# Fitting an antibody Fv to a DUF721 domain

The site on this DUF721 domain-containing protein, from the Parcubacteria group, poses a problem of mixed chemistry. Arginines and glutamines lie among aromatic and aliphatic side chains, so a binder has to cover greasy patches while finding partners for the polar groups it buries. All the structures and binding effects here come from calculation, not experiment.

Target sequence: MSWQSLKEIADNSLEQKGIKLKIKESLVIEQANDIIGNFFGADARSKSRAIYLKDGELIIAVLCRDLYVEIESQQGQFIRILNNRFSDIVVYRLKFLG

Starting Fv: VH: QVQLQESGAEVMKPGASVKISCKATGYSITTYGLEWMKQRPGGGLEYIGEIFLALDTIYYNEKFKGKATFTADTSSNTAYMQLSSLTSEDSAVYYCARPYPPGYYWGQGTTLTVSS VL: DIELTQSPATLSVTPGDSVSLSCRASQSVHDTLHWYQQKSHEPPRLLIKYADELESGIPSRFSGSGSGTDFTLSINSVETEDFGMYFCGQDLKQPITFGGGTKLEIK

Modelled complex:
């Protein structure tokens, strides 16, 4: 069974269930971590990580204060890029742990 | 201080193309996205799209795909918007803006008049 | 696209009056709604960001409130320099959209 076949089965069977929501949340977190690396640099990717998404709030762990300040100051740009990748409002706010 | 300086007013014939420039000072256009806006007589603002040089991506509002093309020259810190196949509907003031939020800083505007 | 509907289209007031301008979004934008002022022959100027955050250099007689779909810009004791156009705008979802504007004019 191919990867594409498994993906299609999962999409069809999970459409109306909370499992589809959790898969979408995982994809949002993955894209957020990609943006961290591409936008703030590879070094930032090793010092911060999007962890989970709850009620449109994306939780990011950040290991250093300078990076926290940088990501927070660019929050609007981060959210706009992320939501555009999904053509939807998937995040409206960042929250930070650390 | 951040400043956005646009090119001067243009009078063009239908069917022509025009290229509007937006020179940024006080920051690098590789650090922030740059937005383009249209305002027709009567005041309505329309978002044309934006360029994100840091992520090598461009977003065009669906209404302006095929009409507007964005480019930039990082060595001169200048963004450009080309409007093609001009019609009277393209007569407007065009703004470049540095976002976050939208239009945090605005260029002075470029008035485009398309007349037969 | 998220539509922003501003009301009223025109407000005629005397300096010293206090006024409220409304902006309604066709779907929730949470607090990602901004207010702009535009005087004749000038680019717009940001007044309020994120529904209620007054931008640096803007007089304290301006204030914003609301979240979700209903937002208000208030001007306490209008001054003659406040006459002009007022727009709301959202950037939570592409494309960015603006309201049609409210014209504040002298009575």
């Amino acid at each position: 069974m191919s990867w594409q076949s498994l993906k299609e089965i999962a999409d069809n069977s999970l459409e109306q269930k909370g499992i589809k929501l959790k898969i979408k949340e995982s994809l949002v977190i993955e894209q957020a971590n990609d943006i961290i690396g591409n936008f703030f640099g590879a070094d930032a990717r090793s010092k911060s990580r999007a962890i989970y998404l709850k009620d449109g709030e994306l939780i990011i762990a950040v290991l250093c204060r300078d990076l926290y300040v940088e990501i927070e100051s660019q929050q609007g740009q981060f959210i706009r890029i992320l939501n555009n990748r999904f053509s939807d409002i998937v995040v409206y706010r960042l929250k930070f742990l650390g | 201080q951040v400043q956005l300086q646009e090119s001067g007013a243009e009078v063009m014939k239908p069917g022509a193309s025009v290229k509007i420039s937006c020179k940024a000072t006080g920051y690098s256009i590789t650090t922030y996205g740059l937005e383009w806006m249209k305002q027709r007589p009567g005041g309505g603002l329309e978002y044309i799209g934006e360029i994100f040089l840091a992520l090598d991506t461009i977003y065009y509002n669906e209404k302006f795909k095929g009409k507007a093309t964005f480019t930039a020259d990082t060595s001169s810190n200048t963004a450009y918007m080309q409007l093609s196949s001009l019609t009277s509907e393209d007569s407007a003031v065009y703004y470049c803006a540095r976002p976050y939020p939208p239009g945090y800083y605005w260029g002075q505007g470029t008035t485009l008049t398309v007349s037969s | 696209d998220i539509e922003l509907t501003q009301s009223p289209a025109t407000l005629s007031v005397t300096p010293g009056d206090s006024v409220s301008l409304s902006c309604r979004a066709s779907q929730s934008v949470h607090d990602t709604l901004h207010w702009y002022q535009q005087k004749s022959h000038e680019p717009p100027r940001l007044l309020i960001k994120y529904a209620d955050e007054l931008e640096s250099g803007i007089p304290s007689r301006f204030s914003g409130s609301g979240s979700g779909t209903d937002f208000t810009l208030s001007i306490n004791s209008v001054e003659t320099e406040d006459f002009g156009m007022y727009f709301c705008g959202q950037d939570l979802k592409q494309p960015i959209t603006f309201g049609g504007g409210t014209k504040l004019e002298i009575k």

Numbering is sequential along each chain. Antibody residues carry HC (heavy chain) or LC (light chain), and unprefixed residues are the target's.

At the start, HC E35, HC E50 and LC D91 form salt bridges with target R80. CDR-H2 covers F39 and I81, while CDR-L1 and CDR-L3 meet I89, Y92 and R93. Each mutant is built on the working design, the best so far, and compared with it.

## Mutant 1

Here's my read on HC T31F, LC D31E and LC L92M: a large predicted loss in affinity. Originally, HC T31 grazes target F39, Q74 and Q77, LC D31 pairs with R93, and LC L92 lies against I89 and Y92. The mutations keep the acid and the hydrophobe but change their shapes. The mutant has no reliable docking geometry, so the cause is open.

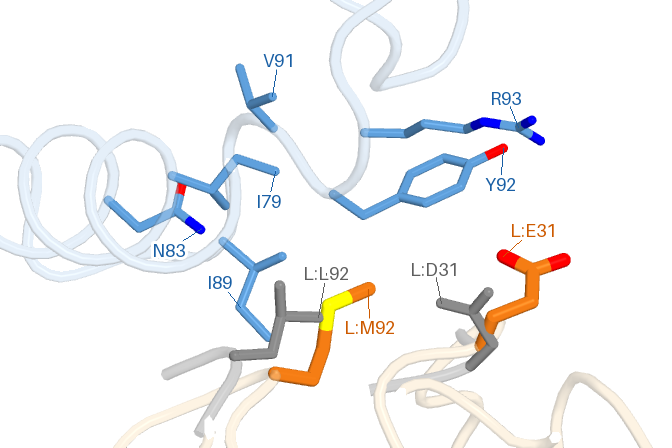
LC L92M and LC D31E near target I89, Y92 and R93, with old side chains gray, new ones orange and target residues blue. Each close-up shows one of several predicted models, with close polar atoms joined by dashes; the text counts only contacts that most of the models share.

## Mutant 2

HC T31L, HC A54D and LC K93V are expected to weaken the complex greatly. HC A54 in CDR-H2 normally touches target F39, and LC K93 in CDR-L3 rests on I89. A carboxylate beside the phenyl ring could be costly, but the new contacts cannot be modelled dependably.

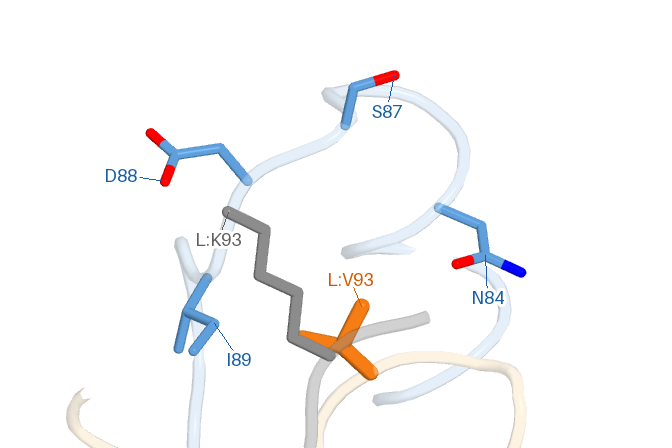
LC K93V with target N84, S87, D88 and I89.

## Mutant 3

In this binder, HC G33T, HC E50V and LC D31P sharply reduce predicted binding. The mutations remove acids that pair with target R80 and R93, and add a branched side chain where the HC G33 backbone hydrogen-bonds to Q77. Lost charge pairing is a plausible cause, though no clear bound arrangement emerges.

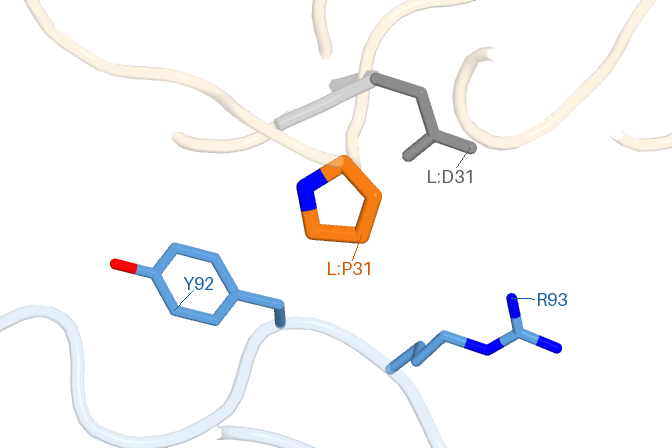
LC D31P beside target Y92 and R93.

## Mutant 4

Once HC F52T, HC Y100F and LC D31T are introduced, the modelled interaction weakens severely. Gone are the CDR-H2 ring against target Q77 and I81, the hydroxyl of a CDR-H3 tyrosine that hydrogen-bonds to Q77, and the acid facing R93. The docking is too uncertain to say which matters most.

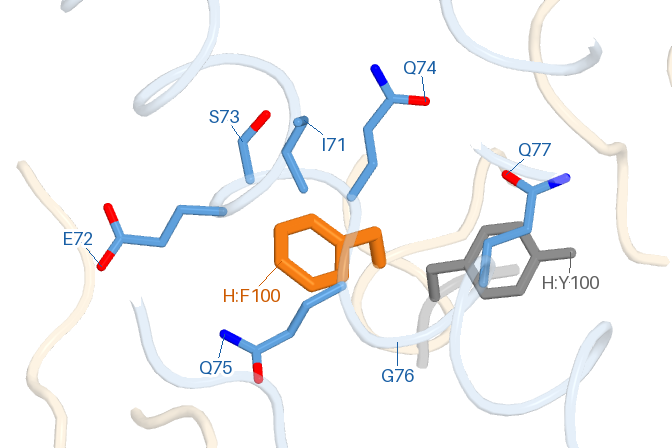
HC Y100F along target residues I71 to Q77.

## Mutant 5

My read on HC F52M, HC Y100L and LC L92N is a predicted drop in affinity. HC M52 keeps target I81 but loses Q77, and HC L100 leaves G76 and Q77, only brushing S73. LC N92 retains the backbone bond to N83 and the Y92 contact, trading I89 for hydrogen bonds to the V91 and Y92 backbone. HC P101 also reaches S73, and LC Y50 and LC E53 engage R93, but these additions apparently fail to repay the lost packing.

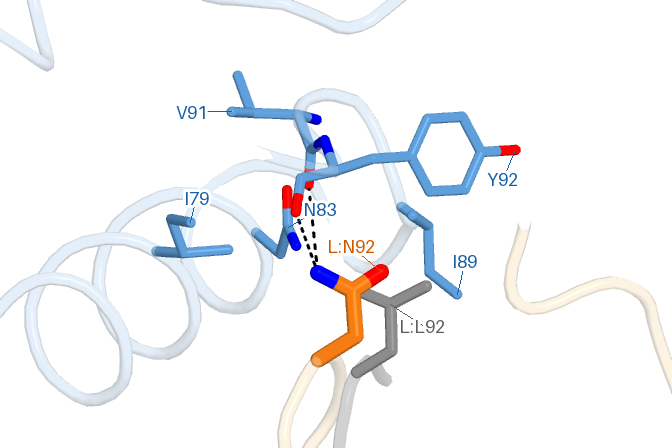
LC L92N among target N83, I89, V91 and Y92.

## Mutant 6

HC E50W, HC F52I and LC K93F are expected to weaken the complex. HC I52 still meets target Q77 and I81, and LC F93 still meets I89. The clearest change is HC W50, which lies against R80 and N84 in place of a salt bridge. I suspect the indole is a poor substitute for a countercharge.

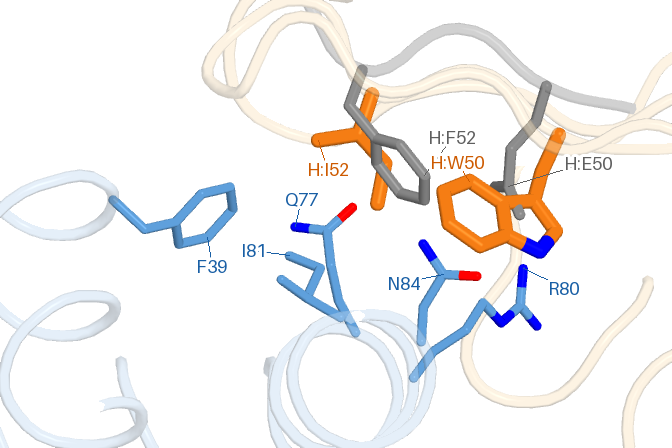
HC F52I and HC E50W with target F39, Q77, R80, I81 and N84.

## Mutant 7

Together, HC G33P and LC I96R reduce predicted binding. Proline lacks a backbone NH and restricts CDR-H1 where it bonds to target Q77. The arginine puts positive charge where LC I96 lies against R80. Either could hurt, and the placement is too doubtful to separate them.

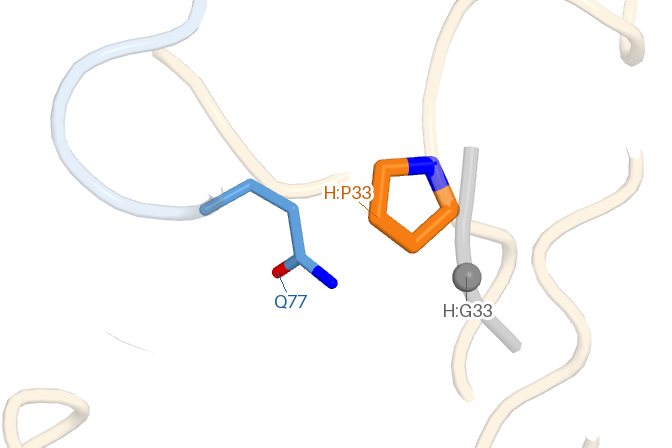
HC G33P next to target Q77.

## Mutant 8

With HC Y100E, LC H30L and LC L92F, the computed interaction becomes much weaker. An acid replaces the ring over target G76 and Q77, and both light-chain mutations reshape the surface that meets Y92. No trustworthy complex results, so the contacts offer no explanation.

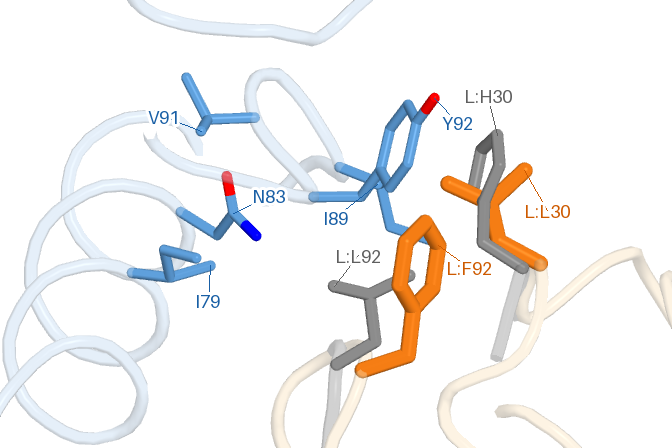
LC L92F and LC H30L near target I89 and Y92, overlaid on the working design's pose.

## Mutant 9

Here's my read on HC G33A and LC H30Y: a predicted gain in affinity. HC A33 keeps the backbone bond to target Q77, and its methyl may steady CDR-H1. In CDR-L1, histidine touched Y92, whereas the larger tyrosine covers both I89 and Y92. That wider hydrophobic contact is an attractive explanation, although neither mutation is tested alone.

Both enter the working design. In its model, HC F52 now lies against F39 and I81, and HC Y100 against Q75 and G76.

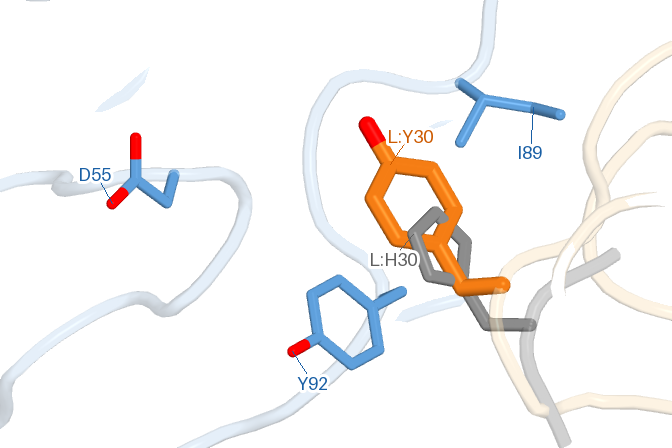
LC H30Y with target D55, I89 and Y92.

## Mutant 10

HC L55N, HC Y100R and LC K93Y are expected to loosen the complex. HC N55 keeps target F39 and I81 but loses N38, HC R100 only skims S73, and LC Y93 stays on I89. LC D31 and LC T32 pick up Y92, but the backbone bonds to Q77 and N83 disappear, as does the HC A54 contact with F39. The fit seems disturbed well beyond the mutated positions.

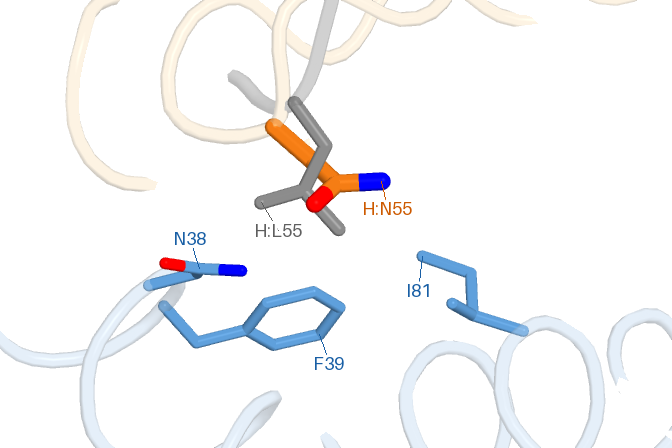
HC L55N facing target N38, F39 and I81.

## Mutant 11

In this design, LC T32Q and LC L92M cut predicted binding steeply. LC T32 lightly touches target Y92, which LC L92 also covers, so longer side chains might crowd that spot. LC L92M also features in mutant 1, which raises suspicion, but neither mutant isolates it or docks convincingly.

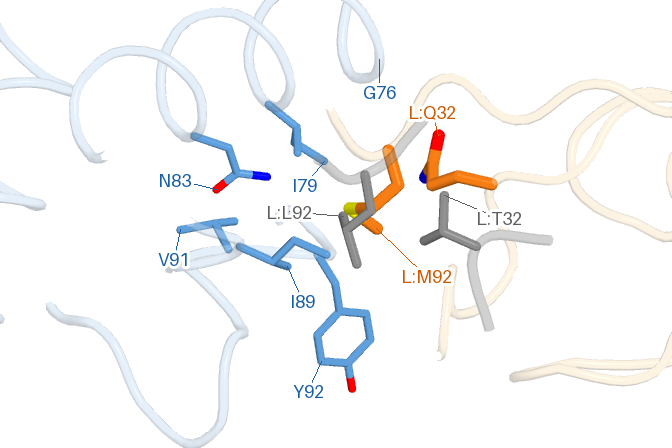
LC L92M and LC T32Q around target N83, I89 and Y92.

## Mutant 12

Once HC T31R and HC P102K are introduced, the modelled interaction stays about the same. HC R31 trades glancing contacts with target Q74 and Q77 for a salt bridge to E70. HC K102 finds no lasting partner where proline grazed R80, and the HC A33 bond to Q77 is lost. Gains and losses may cancel, and neither mutation is kept.

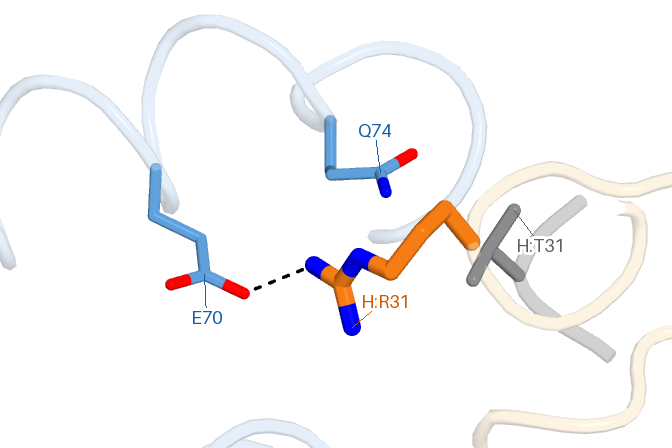
HC T31R with target E70 and Q74.

## Mutant 13

My read on HC E50L, HC F52T and LC Y30D is a major fall in predicted affinity. This removes an acid from target R80 and strips the rings from both the F39/I81 and I89/Y92 patches. Small polar side chains probably cover those patches poorly, though the model gives no dependable view of them.

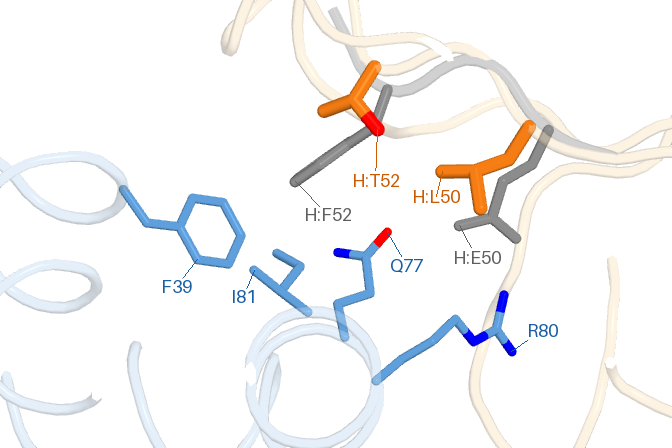
HC F52T and HC E50L near target F39, R80 and I81, overlaid on the working design's pose.

## Mutant 14

HC F52V, HC L55I and LC Y30D are expected to weaken the complex substantially. HC E50 is retained this time, but β-branched residues reshape the CDR-H2 surface over target N38, F39 and I81, and an acid again replaces the ring on I89 and Y92. Poorer hydrophobic coverage is my guess, as the docking is unresolved.

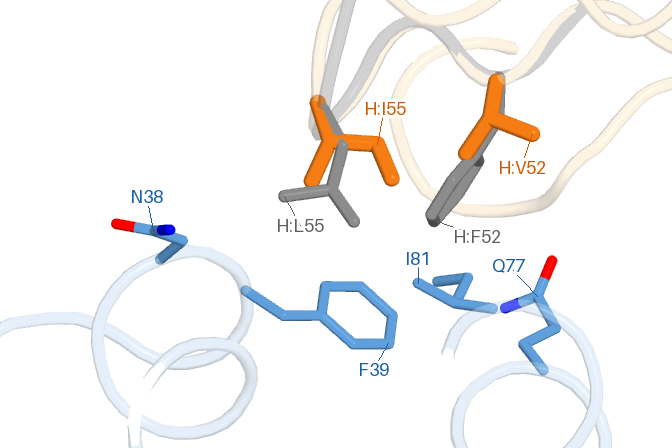
HC L55I and HC F52V near target N38, F39 and I81, overlaid on the working design's pose.

## Mutant 15

The combination of HC Y32H, HC L55G and LC Y30W lowers predicted binding. HC H32 still meets target Q74, and LC W30 still covers I89 and Y92. HC G55, however, gives up the leucine's hold on N38, F39 and I81, while HC A54 loses F39 and HC A33 its bond to Q77. The missing leucine is the likeliest cause.

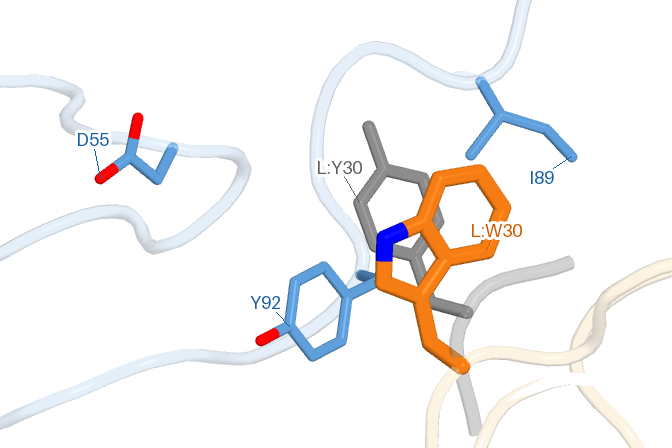
LC Y30W with target D55, I89 and Y92.

## Mutant 16

With HC F52H, HC Y100F and LC K93D in place, the computed interaction weakens markedly. Histidine offers target F39 and I81 a smaller, more polar ring, the residue over Q75 and G76 loses its hydroxyl, and a short acid faces I89. Without a credible bound structure, the cause remains unclear.

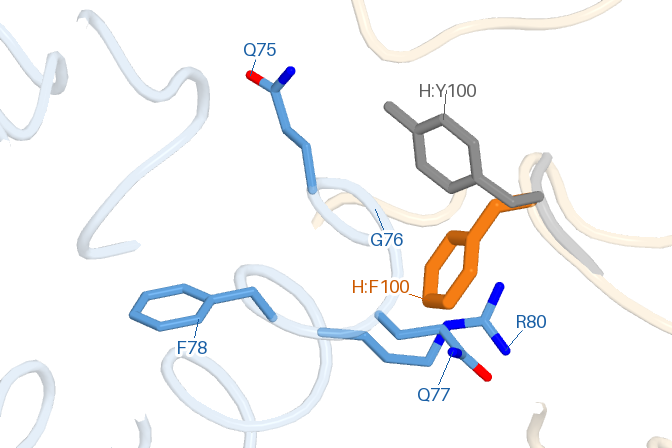
HC Y100F near target Q75, G76 and Q77, overlaid on the working design's pose.

## Mutant 17

Here's my read on HC E50D, HC Y59R and LC D91E: a predicted loss in affinity. HC D50 keeps its salt bridge to target R80, but LC E91 now only grazes that arginine, and LC Q94 loses touch with it. HC R59, replacing a tyrosine that brushed N84, brings a like charge close to R80. Both repulsion and a misplaced carboxylate probably contribute.

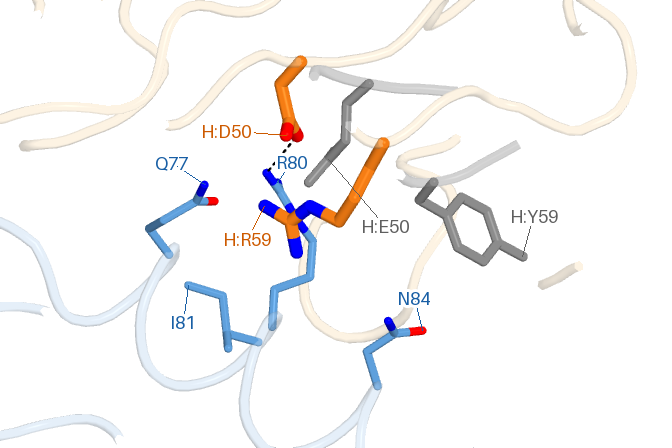
HC Y59R and HC E50D with target Q77, R80, I81 and N84.

## Mutant 18

HC A54K, HC P99E and HC P102R are expected to strengthen the complex. HC K54 keeps the contact with target F39 and adds a hydrogen bond to its backbone. In CDR-H3, HC E99 turns a proline's light touch on Q77 and R80 into a salt bridge with R80, while HC R102 has no stable partner.

HC E50 switches from R80 to a hydrogen bond with Q77, and LC D91 adds a backbone bond to R80. HC A33 loses its Q77 bond, and HC L55 loses I81. The reorganized polar network plausibly explains the gain, but credit belongs to the set, and all three mutations are kept.

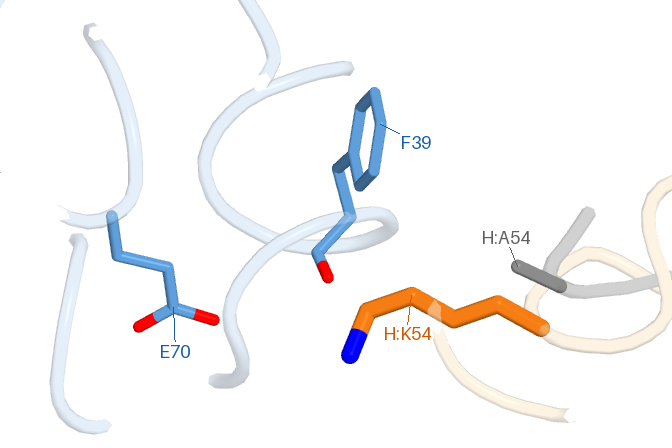
HC A54K with target F39 and E70.

## The resulting design

The best design is mutant 18, carrying HC G33A, HC A54K, HC P99E, HC P102R and LC H30Y. It is predicted to bind far better than the starting Fv, with moderate confidence in the modelled interface.

Final Fv: VH: QVQLQESGAEVMKPGASVKISCKATGYSITTYALEWMKQRPGGGLEYIGEIFLKLDTIYYNEKFKGKATFTADTSSNTAYMQLSSLTSEDSAVYYCAREYPRGYYWGQGTTLTVSS VL: DIELTQSPATLSVTPGDSVSLSCRASQSVYDTLHWYQQKSHEPPRLLIKYADELESGIPSRFSGSGSGTDFTLSINSVETEDFGMYFCGQDLKQPITFGGGTKLEIK

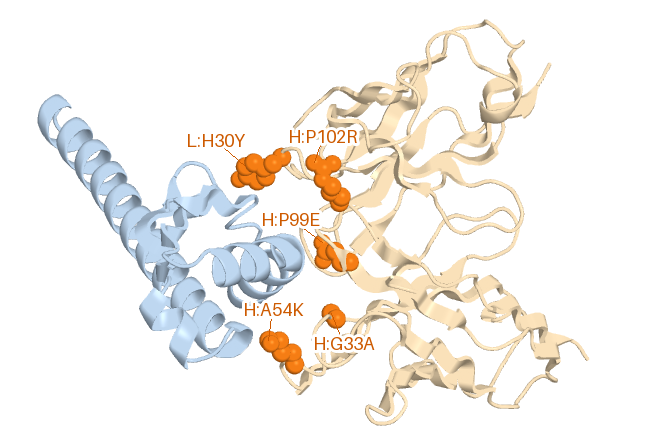
The whole final complex, with the target pale blue, the binder pale orange and side chains that differ from the start as orange spheres.

## What this target wants

The predictions favor well-placed acids around target R80, here HC E99 and LC D91, with LC I96 alongside and HC E50 bonding to nearby Q77. Target R93 pairs with LC D31.

They also favor covering both hydrophobic patches. HC F52 and HC L55 sit on F39, joined by HC K54, a long side chain that can also bond to the backbone. LC Y30 and LC L92 cover I89 and Y92, and LC K93 adds to the contact with I89. Around these, LC L92 bonds through its backbone to N83, LC Q94 bonds to N84, and HC Y32 rests on Q74.

The models argue against removing those acids, placing positive charge close to R80, or putting small polar residues on the hydrophobic patches. Every mutant replacing HC F52, HC L55, HC Y100 or LC L92 fares worse, so those are best kept, although HC Y100 is not among the final design's main contacts. Because mutations always come in groups, these preferences remain inferences about individual positions.